Substitutions in a minibinder against a nucleoside 2-deoxyribosyltransferase

The target was a nucleoside 2-deoxyribosyltransferase from Hypocreales.

Target sequence: MSASIVLAPERPAPDSGSRKAIFLAGTTSPTGEPDWRLTLTDALSNFPITIYNPKRNDWDAIWKEDFSDDRWAEQVQWELEMQDKADIVVVFLHGVSPAPISLLELGLCVKSGRAIVCALEGYTKRGNVEAVCRRYGAKLVSLEKDLIDAVIERLSQL

Starting binder sequence: SLRREVEAEIDRAGGDPEDAKLRIPIIAYKRNPEEARRITTPDEMVDYLRANGLDELADRLARIFQ

In silico complex, binder last:
Amino acid sequence: MSASIVLAPERPAPDSGSRKAIFLAGTTSPTGEPDWRLTLTDALSNFPITIYNPKRNDWDAIWKEDFSDDRWAEQVQWELEMQDKADIVVVFLHGVSPAPISLLELGLCVKSGRAIVCALEGYTKRGNVEAVCRRYGAKLVSLEKDLIDAVIERLSQL
Amino acid sequence: SLRREVEAEIDRAGGDPEDAKLRIPIIAYKRNPEEARRITTPDEMVDYLRANGLDELADRLARIFQ
Repeated sequence: MSASIVLAPERPAPDSGSRKAIFLAGTTSPTGEPDWRLTLTDALSNFPITIYNPKRNDWDAIWKEDFSDDRWAEQVQWELEMQDKADIVVVFLHGVSPAPISLLELGLCVKSGRAIVCALEGYTKRGNVEAVCRRYGAKLVSLEKDLIDAVIERLSQL
Repeated sequence: SLRREVEAEIDRAGGDPEDAKLRIPIIAYKRNPEEARRITTPDEMVDYLRANGLDELADRLARIFQ
């Protein structure tokens, strides 16, 4: 597997800057389908890229979601830093949840031209996502297989 | 044509092996995704070019990977 996976809260090696990097934003709730982050990672595994995956196994719902909890603060700071470093920010939106933090992350990255969005037909706010993508020229697809192709196409352009 | 695309990407890489390791598998994926899954190492990338009759470009790519 040529792809290098950097799982939160790990940091990439300082000298990895020449590799293209992809941040995996989006739905974390169970969908009843295979984990989309794993599916995309497997599809990209032969490319010598770095994948920033924020979905760590040791995340705990007990964490207080503010800066009084160092564990939460470390995670959020990691997410913001890796999003800033990534060449591509993937935003995957499944209808299982509203994913408000994913929408915030889309808003942070869409103007820089780095966003690739997959909003499935069942996602409630798909219309607003489409409007944002149209305004700022971000790629929007409706199917997980099309997301894979869109990421590979963007890699070919970088 | 495959020759034109590969030559352009080798030129674009400018001797950077990490860029070439990205570009060759992408070209292969666009032409035949199933075949591209078997192209994971520098040697396999060079072999891919040779198998497609691109020996001069394969030699250039091999030098980038040295």

All structures and binding outcomes here were predicted by computation, and none was measured.

Variant 1. K21M replaced a lysine in the binder's second helix that only grazed target P48. In this binder, the substitution was predicted to reduce binding. The variant could not be placed on the target reliably, so no new contacts could be assigned. Methionine keeps much of lysine's length but drops its charge, and the faint original contact did not explain why that mattered. The starting design remained the current lead.

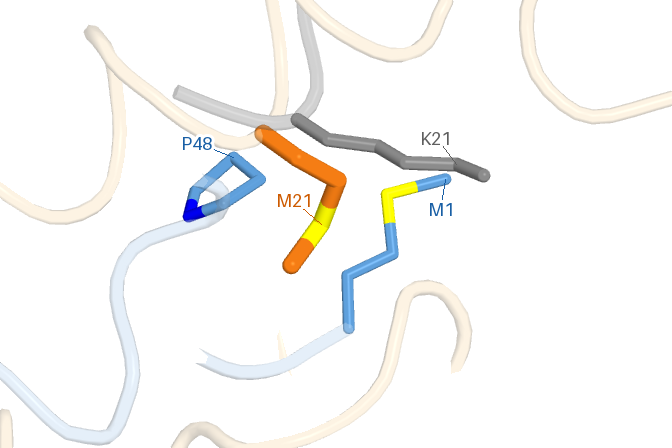
K21M beside target M1 and P48, with the old side chain in gray, the new one in orange and target residues in blue. Dashes in these pictures mark polar contacts in a single prediction; some don't hold up in repeat predictions, and the text doesn't count them.

Variant 2. T40R changed a binder loop residue that rested against target N46. Taken alone, the variant was expected to bind about as tightly as the current lead. R40 only brushed target S2 and N46. Elsewhere, binder R37 gained a salt bridge with target D42, while binder R12 lost its hydrogen bond to the backbone of target Q157. The gains and losses may have cancelled, and the substitution was not kept.

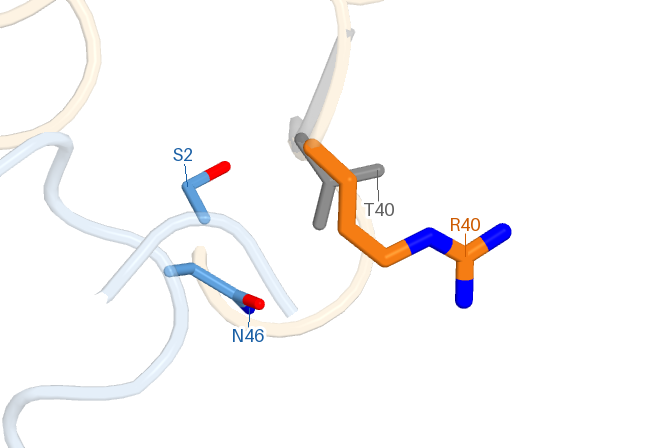
T40R with target S2 and N46.

Variant 3. Y29F removed the hydroxyl from a second-helix tyrosine that lay against target F47 and I152 and hydrogen-bonded to target D149. Relative to the current lead, predicted binding deteriorated sharply. No dependable bound arrangement emerged. Phenylalanine keeps the ring but offers nothing polar to a neighbouring aspartate, which suggested that a purely hydrophobic ring was a poor match for this spot. The variant was dropped.

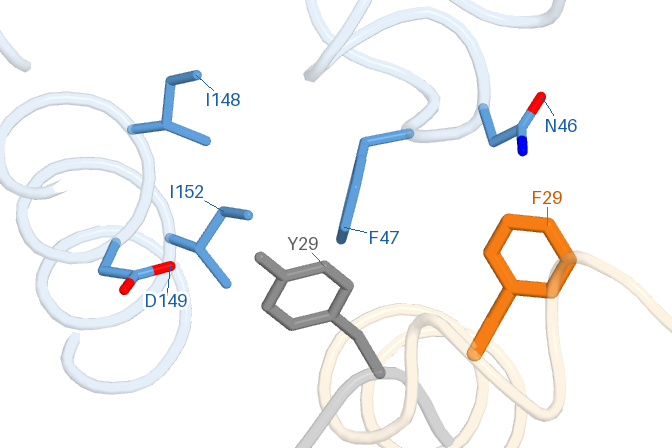
Y29F, laid onto the earlier design's pose, with target F47, D149 and I152.

Variant 4. E9A changed a glutamate in the binder's first helix that had no lasting contact with the target. Against the target, the variant was predicted to perform better than the current lead. A9 made no lasting contact either. Binder R23 no longer sat near the like charge of target K20, though it also lost a hydrogen bond to the backbone of target L155, and binder R12 lost one to the backbone of target S156. Relieved repulsion or alanine's preference for helices may have helped, but any effect was indirect. The E9A variant became the current lead.

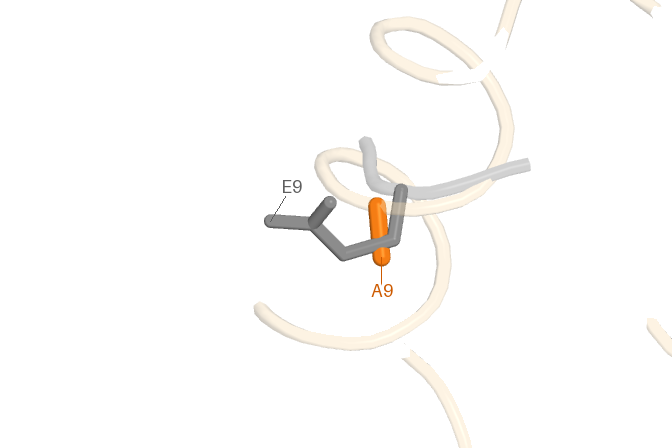
E9A, with no target residue close enough to be drawn.

Variant 5. E18A shortened a second-helix glutamate that lightly touched target S18, R19 and P48. In this binder, the substitution reduced computed binding. A18 kept no consistent contact with the target. The glutamate's reach and its negative charge near target R19 had probably been useful despite the light contact, and the substitution was discarded.

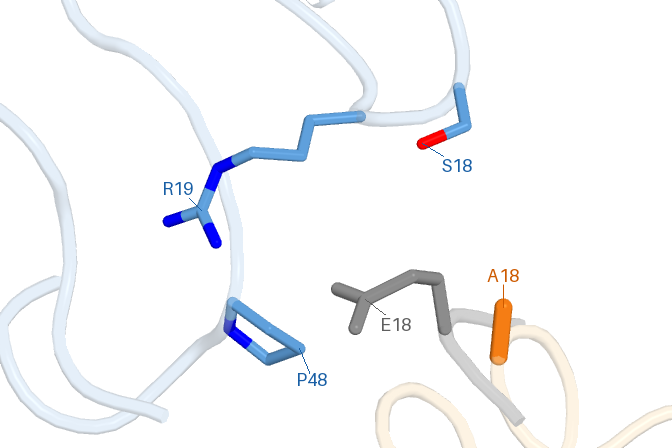
E18A with target S18, R19 and P48.

Variant 6. E18Y and Y29W were made together. Binder E18 had skimmed target S18, R19 and P48, while binder Y29 had contacted target F47 and I152 and hydrogen-bonded to D149. The pair was expected to bind far less tightly than the current lead. Y18 settled against target R19 and P48 and formed hydrogen bonds to the backbone of target K20 and P48. W29 still met target F47 and I152, but the bond to D149 was gone. That loss, the larger ring or the missing charge at binder position 18 could have outweighed the new contacts. The effects could not be separated, and neither substitution was kept.

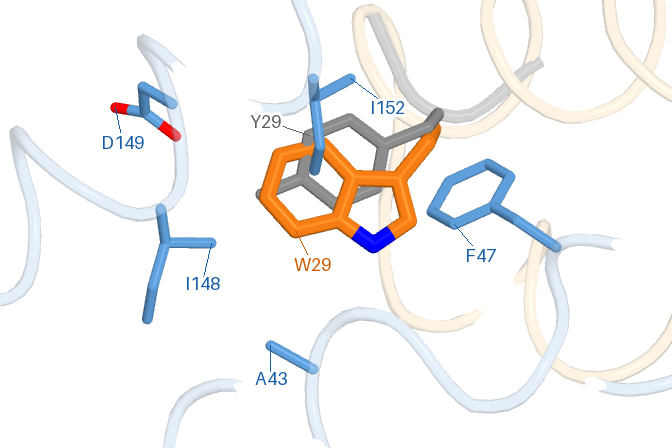
Y29W with target F47, D149 and I152 among the surrounding residues.

Variant 7. I26V trimmed a second-helix isoleucine nestled among target F47, I152, L155 and S156. Relative to the current lead, modelled binding fell steeply. The variant had no trustworthy placement on the target. Valine is only a methylene smaller, so the result suggested that this largely hydrophobic patch needed to be filled closely. I26 stayed.

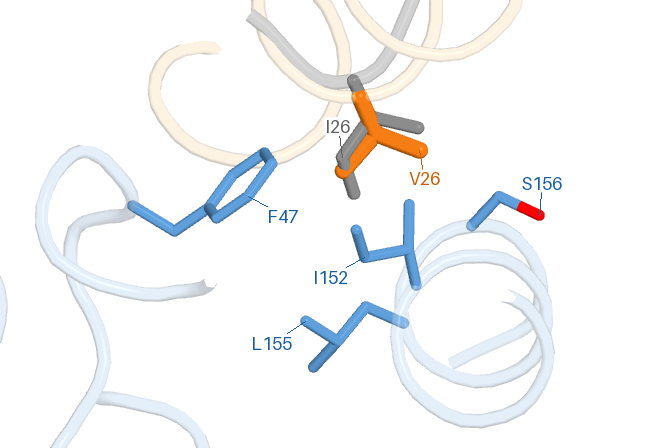
I26V with target F47, I152, L155 and S156.

Variant 8. K21F put an aromatic ring in place of the binder lysine that grazed target P48. Against the target, the variant was predicted to perform much worse than the current lead. F21 did lie against target P48, as aromatic rings often do with proline, but binder Y29 lost its contact with target F47. The local gain may have come at the cost of how the rest of the helix sat. The substitution was not carried forward.

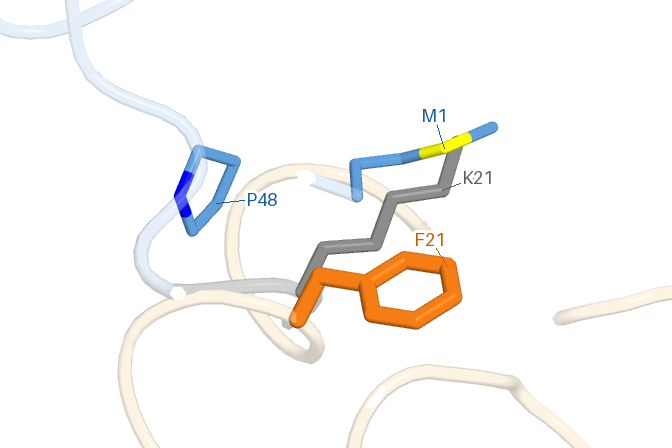
K21F with target M1 and P48.

Variant 9. E18D was combined with A36E. Binder E18 had made glancing contact with target S18, R19 and P48, and binder A36, in the third helix, with target N46. In this binder, the pair greatly reduced predicted binding. The bound arrangement was too uncertain to show contacts. Aspartate keeps the charge but has less reach and suits helices less well, while glutamate at position 36 adds bulk and charge near target N46. Either could have been responsible, and both were dropped.

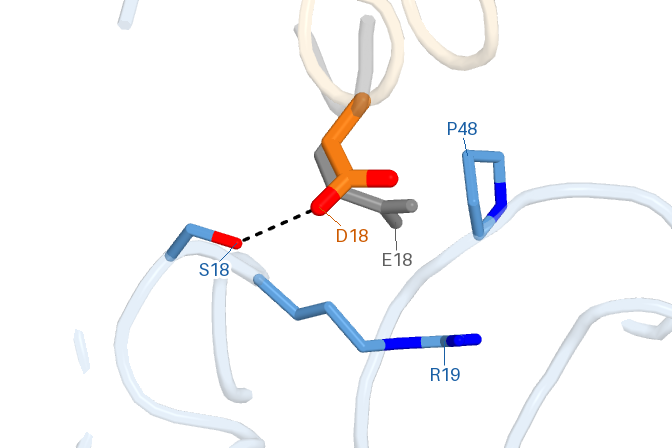
E18D with target S18, R19 and P48.

Variant 10. P25L replaced a proline within the binder's second helix that leaned on target F47. Taken alone, the variant was expected to bind far more tightly than the current lead. L25 covered both target N46 and F47. Binder D16 gained a hydrogen bond to target S18, binder E18 closed in on target R19, and binder K21 reached target M1. Binder R12 lost its bond to the backbone of target Q157, and binder T40 no longer rested on target N46. Leucine probably offered more hydrophobic surface to F47, and it may have steadied the helix by supplying the backbone NH that proline lacks. This variant, carrying E9A and P25L, became the current lead.

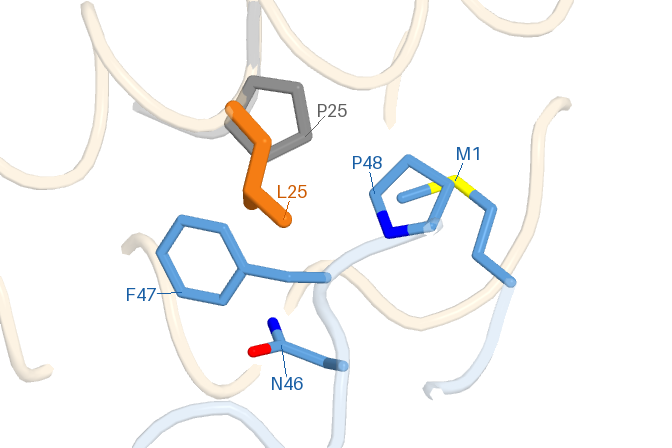
P25L with target M1, N46, F47 and P48.

Variant 11. L22M changed a second-helix leucine that sat against target P48. Relative to the current lead, computed binding deteriorated. M22 kept that contact and extended to target K20 and L155. The wider reach did not account for the decline, although a flexible methionine may cost more to hold in place than a branched leucine. L22 was retained.

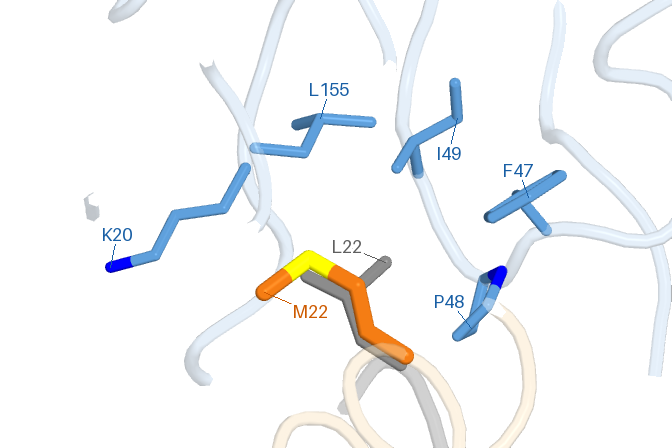
L22M with target K20, P48 and L155 among its neighbours.

Variant 12. K30Y replaced the second-helix lysine that formed a salt bridge with target E153. Against the target, the variant was predicted to fare far worse than the current lead. No reliable complex was obtained. Tyrosine cannot supply the positive charge, and losing the pairing with E153 was the likeliest cause, though the ring's bulk may have contributed. The variant was set aside.

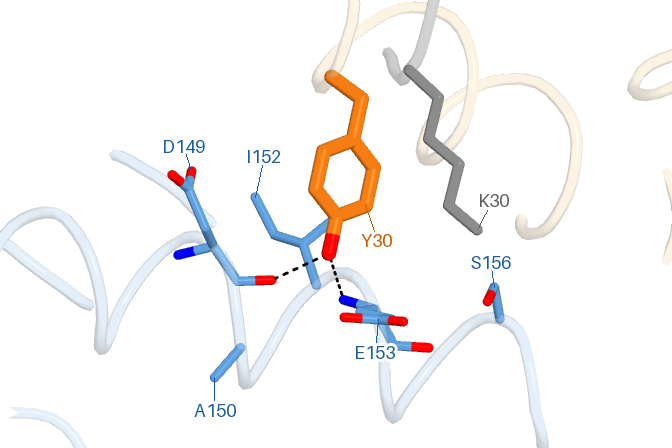
K30Y with target I152, E153 and S156 among the nearby residues.

Variant 13. K21Y and Y29H were introduced together. In the current lead, binder K21 lay against target M1 and P48, and binder Y29 against target F47 and I152, by then without its hydrogen bond to D149. In this binder, the pair boosted predicted binding. Y21 and H29 kept the same partners as the residues they replaced. Binder E18 gained contact with target P48, and binder R12 traded a backbone hydrogen bond with target L158 for one with Q157. Binder D16 lost its bond to target S18, and binder P42 parted from target M1. Both new rings carry polar groups, which may have suited the edges of the hydrophobic patch better than phenylalanine had at either position. Neither substitution was tested alone, so neither could take the credit. Both joined E9A and P25L in the current lead.

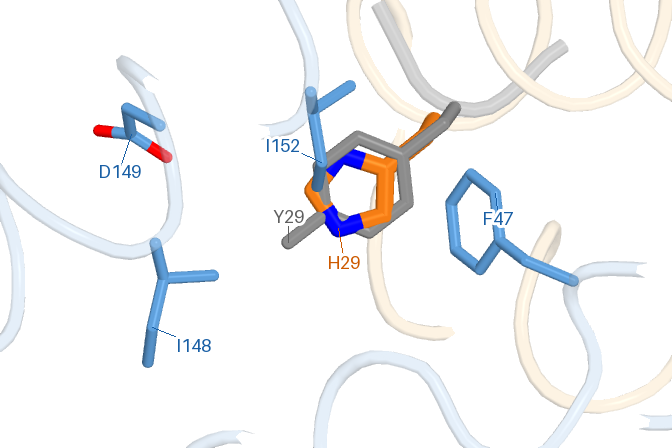
Y29H with target F47, I148, D149 and I152.

Variant 14. I39K changed a binder loop residue whose backbone hydrogen-bonded to target N46. Taken alone, the variant was expected to bind about as tightly as the current lead. K39 preserved that bond, while binder R12 regained a bond to the backbone of target L158 and binder L22 met target F47. The side chain probably mattered little because this position engaged the target through its main chain. The current lead was unchanged.

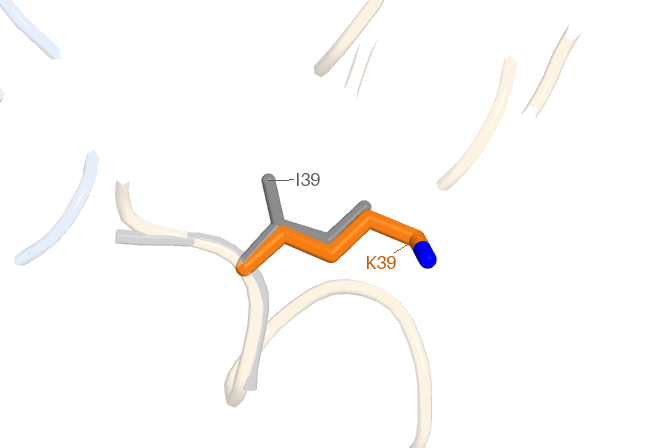
I39K, with no target residue near enough to be shown.

Variant 15. R23E reversed the charge of a second-helix arginine that hydrogen-bonded to the backbone of target S156. Relative to the current lead, predicted binding declined. E23 found no stable partner, and binder R12 lost its bond to target Q157. Target S156 lies near the end of a helix, where exposed backbone carbonyls favor a positively charged hydrogen-bond donor. Glutamate was probably unable to serve them, and it was not kept.

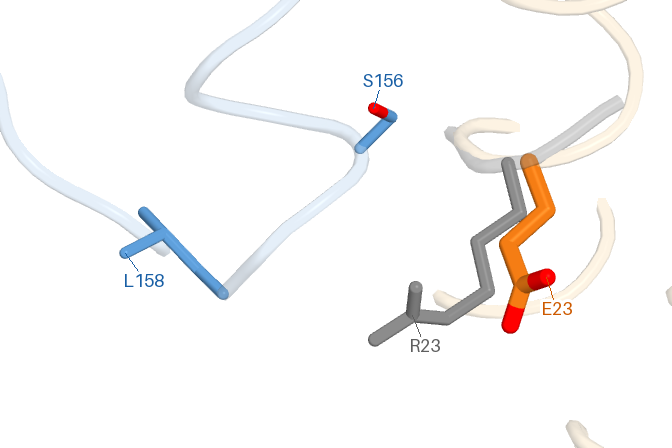
R23E with target S156 and L158.

Variant 16. Y21V was paired with R23Q. Binder Y21 had rested on target M1 and P48, and binder R23 had bonded to the backbone of target S156. Against the target, the variant performed worse in prediction than the current lead. V21 still touched target M1 and P48, but Q23 only grazed target L155 and S156. Binder R12 lost target Q157, binder E18 lost target P48, and binder I26 lost target F47. A shorter, neutral residue at position 23 plausibly cost the backbone bond, but the smaller side chain at position 21 could also have loosened the fit. Both were discarded.

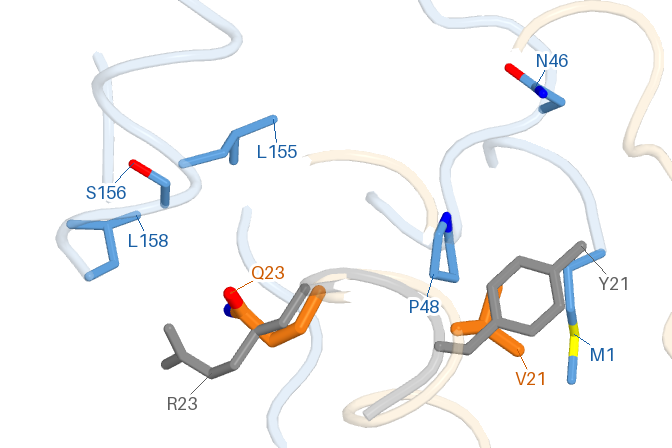
Y21V and R23Q with target M1, P48, L155 and S156 among the residues drawn.

Variant 17. T40I altered the binder loop threonine, which by then shared a backbone-to-backbone hydrogen bond with target M1. In this binder, the substitution reduced modelled binding. I40 kept that bond, and binder F65 gained contact with target M1. However, binder R12 and R23 lost their bonds to the backbone of target Q157 and S156, respectively, and binder E18 lost contact with target P48. These distant losses suggested a shift of the whole binder, for which the local contacts gave no clear cause. T40 stayed.

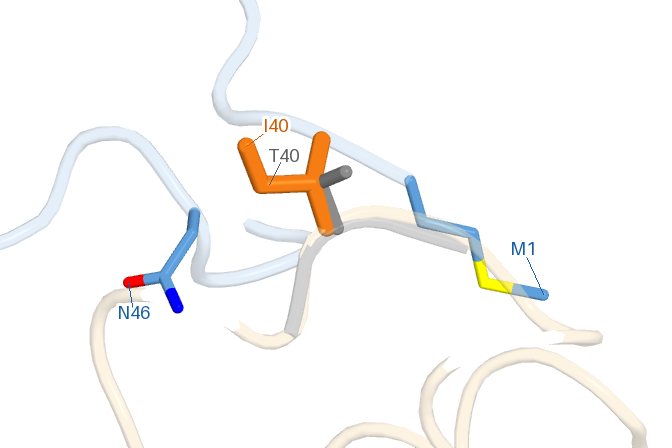
T40I with target M1 and N46.

Variant 18. R12K changed the first-helix arginine that hydrogen-bonded to the backbone of target Q157. Taken alone, the variant was expected to match the current lead in binding. K12 held no persistent contact with the target. The arginine's bond had come and gone in earlier variants and probably contributed little. The substitution was not adopted.

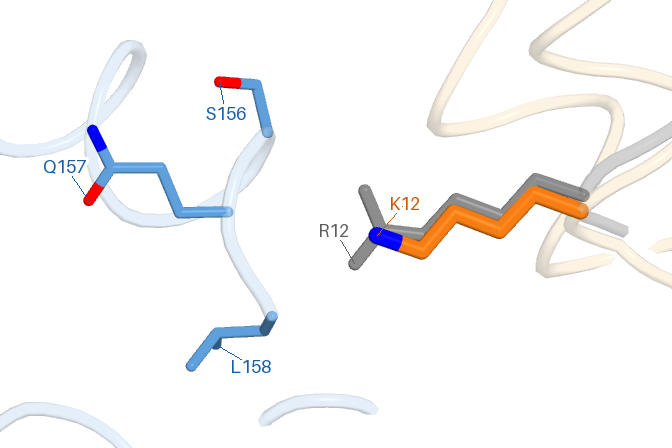
R12K with target S156, Q157 and L158.

The best design overall was variant 13, carrying E9A, K21Y, P25L and Y29H. It was predicted to bind far better than the starting design, and its interface was modelled with confidence.

Final binder sequence: SLRREVEAAIDRAGGDPEDAYLRILIIAHKRNPEEARRITTPDEMVDYLRANGLDELADRLARIFQ

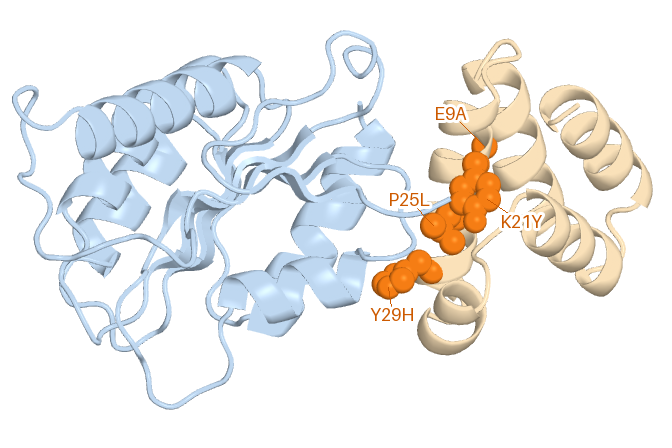
The final complex, with the target in pale blue, the binder in pale orange and the side chains that differ from the start as orange spheres.

For this target, the predictions favored a binder helix laid across the hydrophobic surface formed by target F47, P48, I152 and L155. At its centre, they favored isoleucine at binder position 26, leucine at 22, and leucine in place of proline at 25, the substitution with the largest predicted gain. At its edges, they favored tyrosine at binder position 21, against target M1 and P48, together with histidine at 29, against target F47 and I152. That preference was established only for the pair.

Around this core, the predictions favored lysine at binder position 30 for target E153, arginine at 23 for the backbone of target S156, and glutamate at 18, which formed a salt bridge with target R19 in the final design. Binder A36, R37 and I39 held target N46 through their backbones, and binder T40 bonded to the backbone of target M1. Lysine was tolerated at binder positions 12 and 39, and alanine was preferred to glutamate at 9, away from the interface.

The predictions argued against shrinking binder I26, giving up the charges at 18, 23 or 30, and placing phenylalanine at 21 or 29, methionine at 21 or 22, or isoleucine at 40. Extra contacts alone were a poor guide, since several variants gained them while losing predicted binding.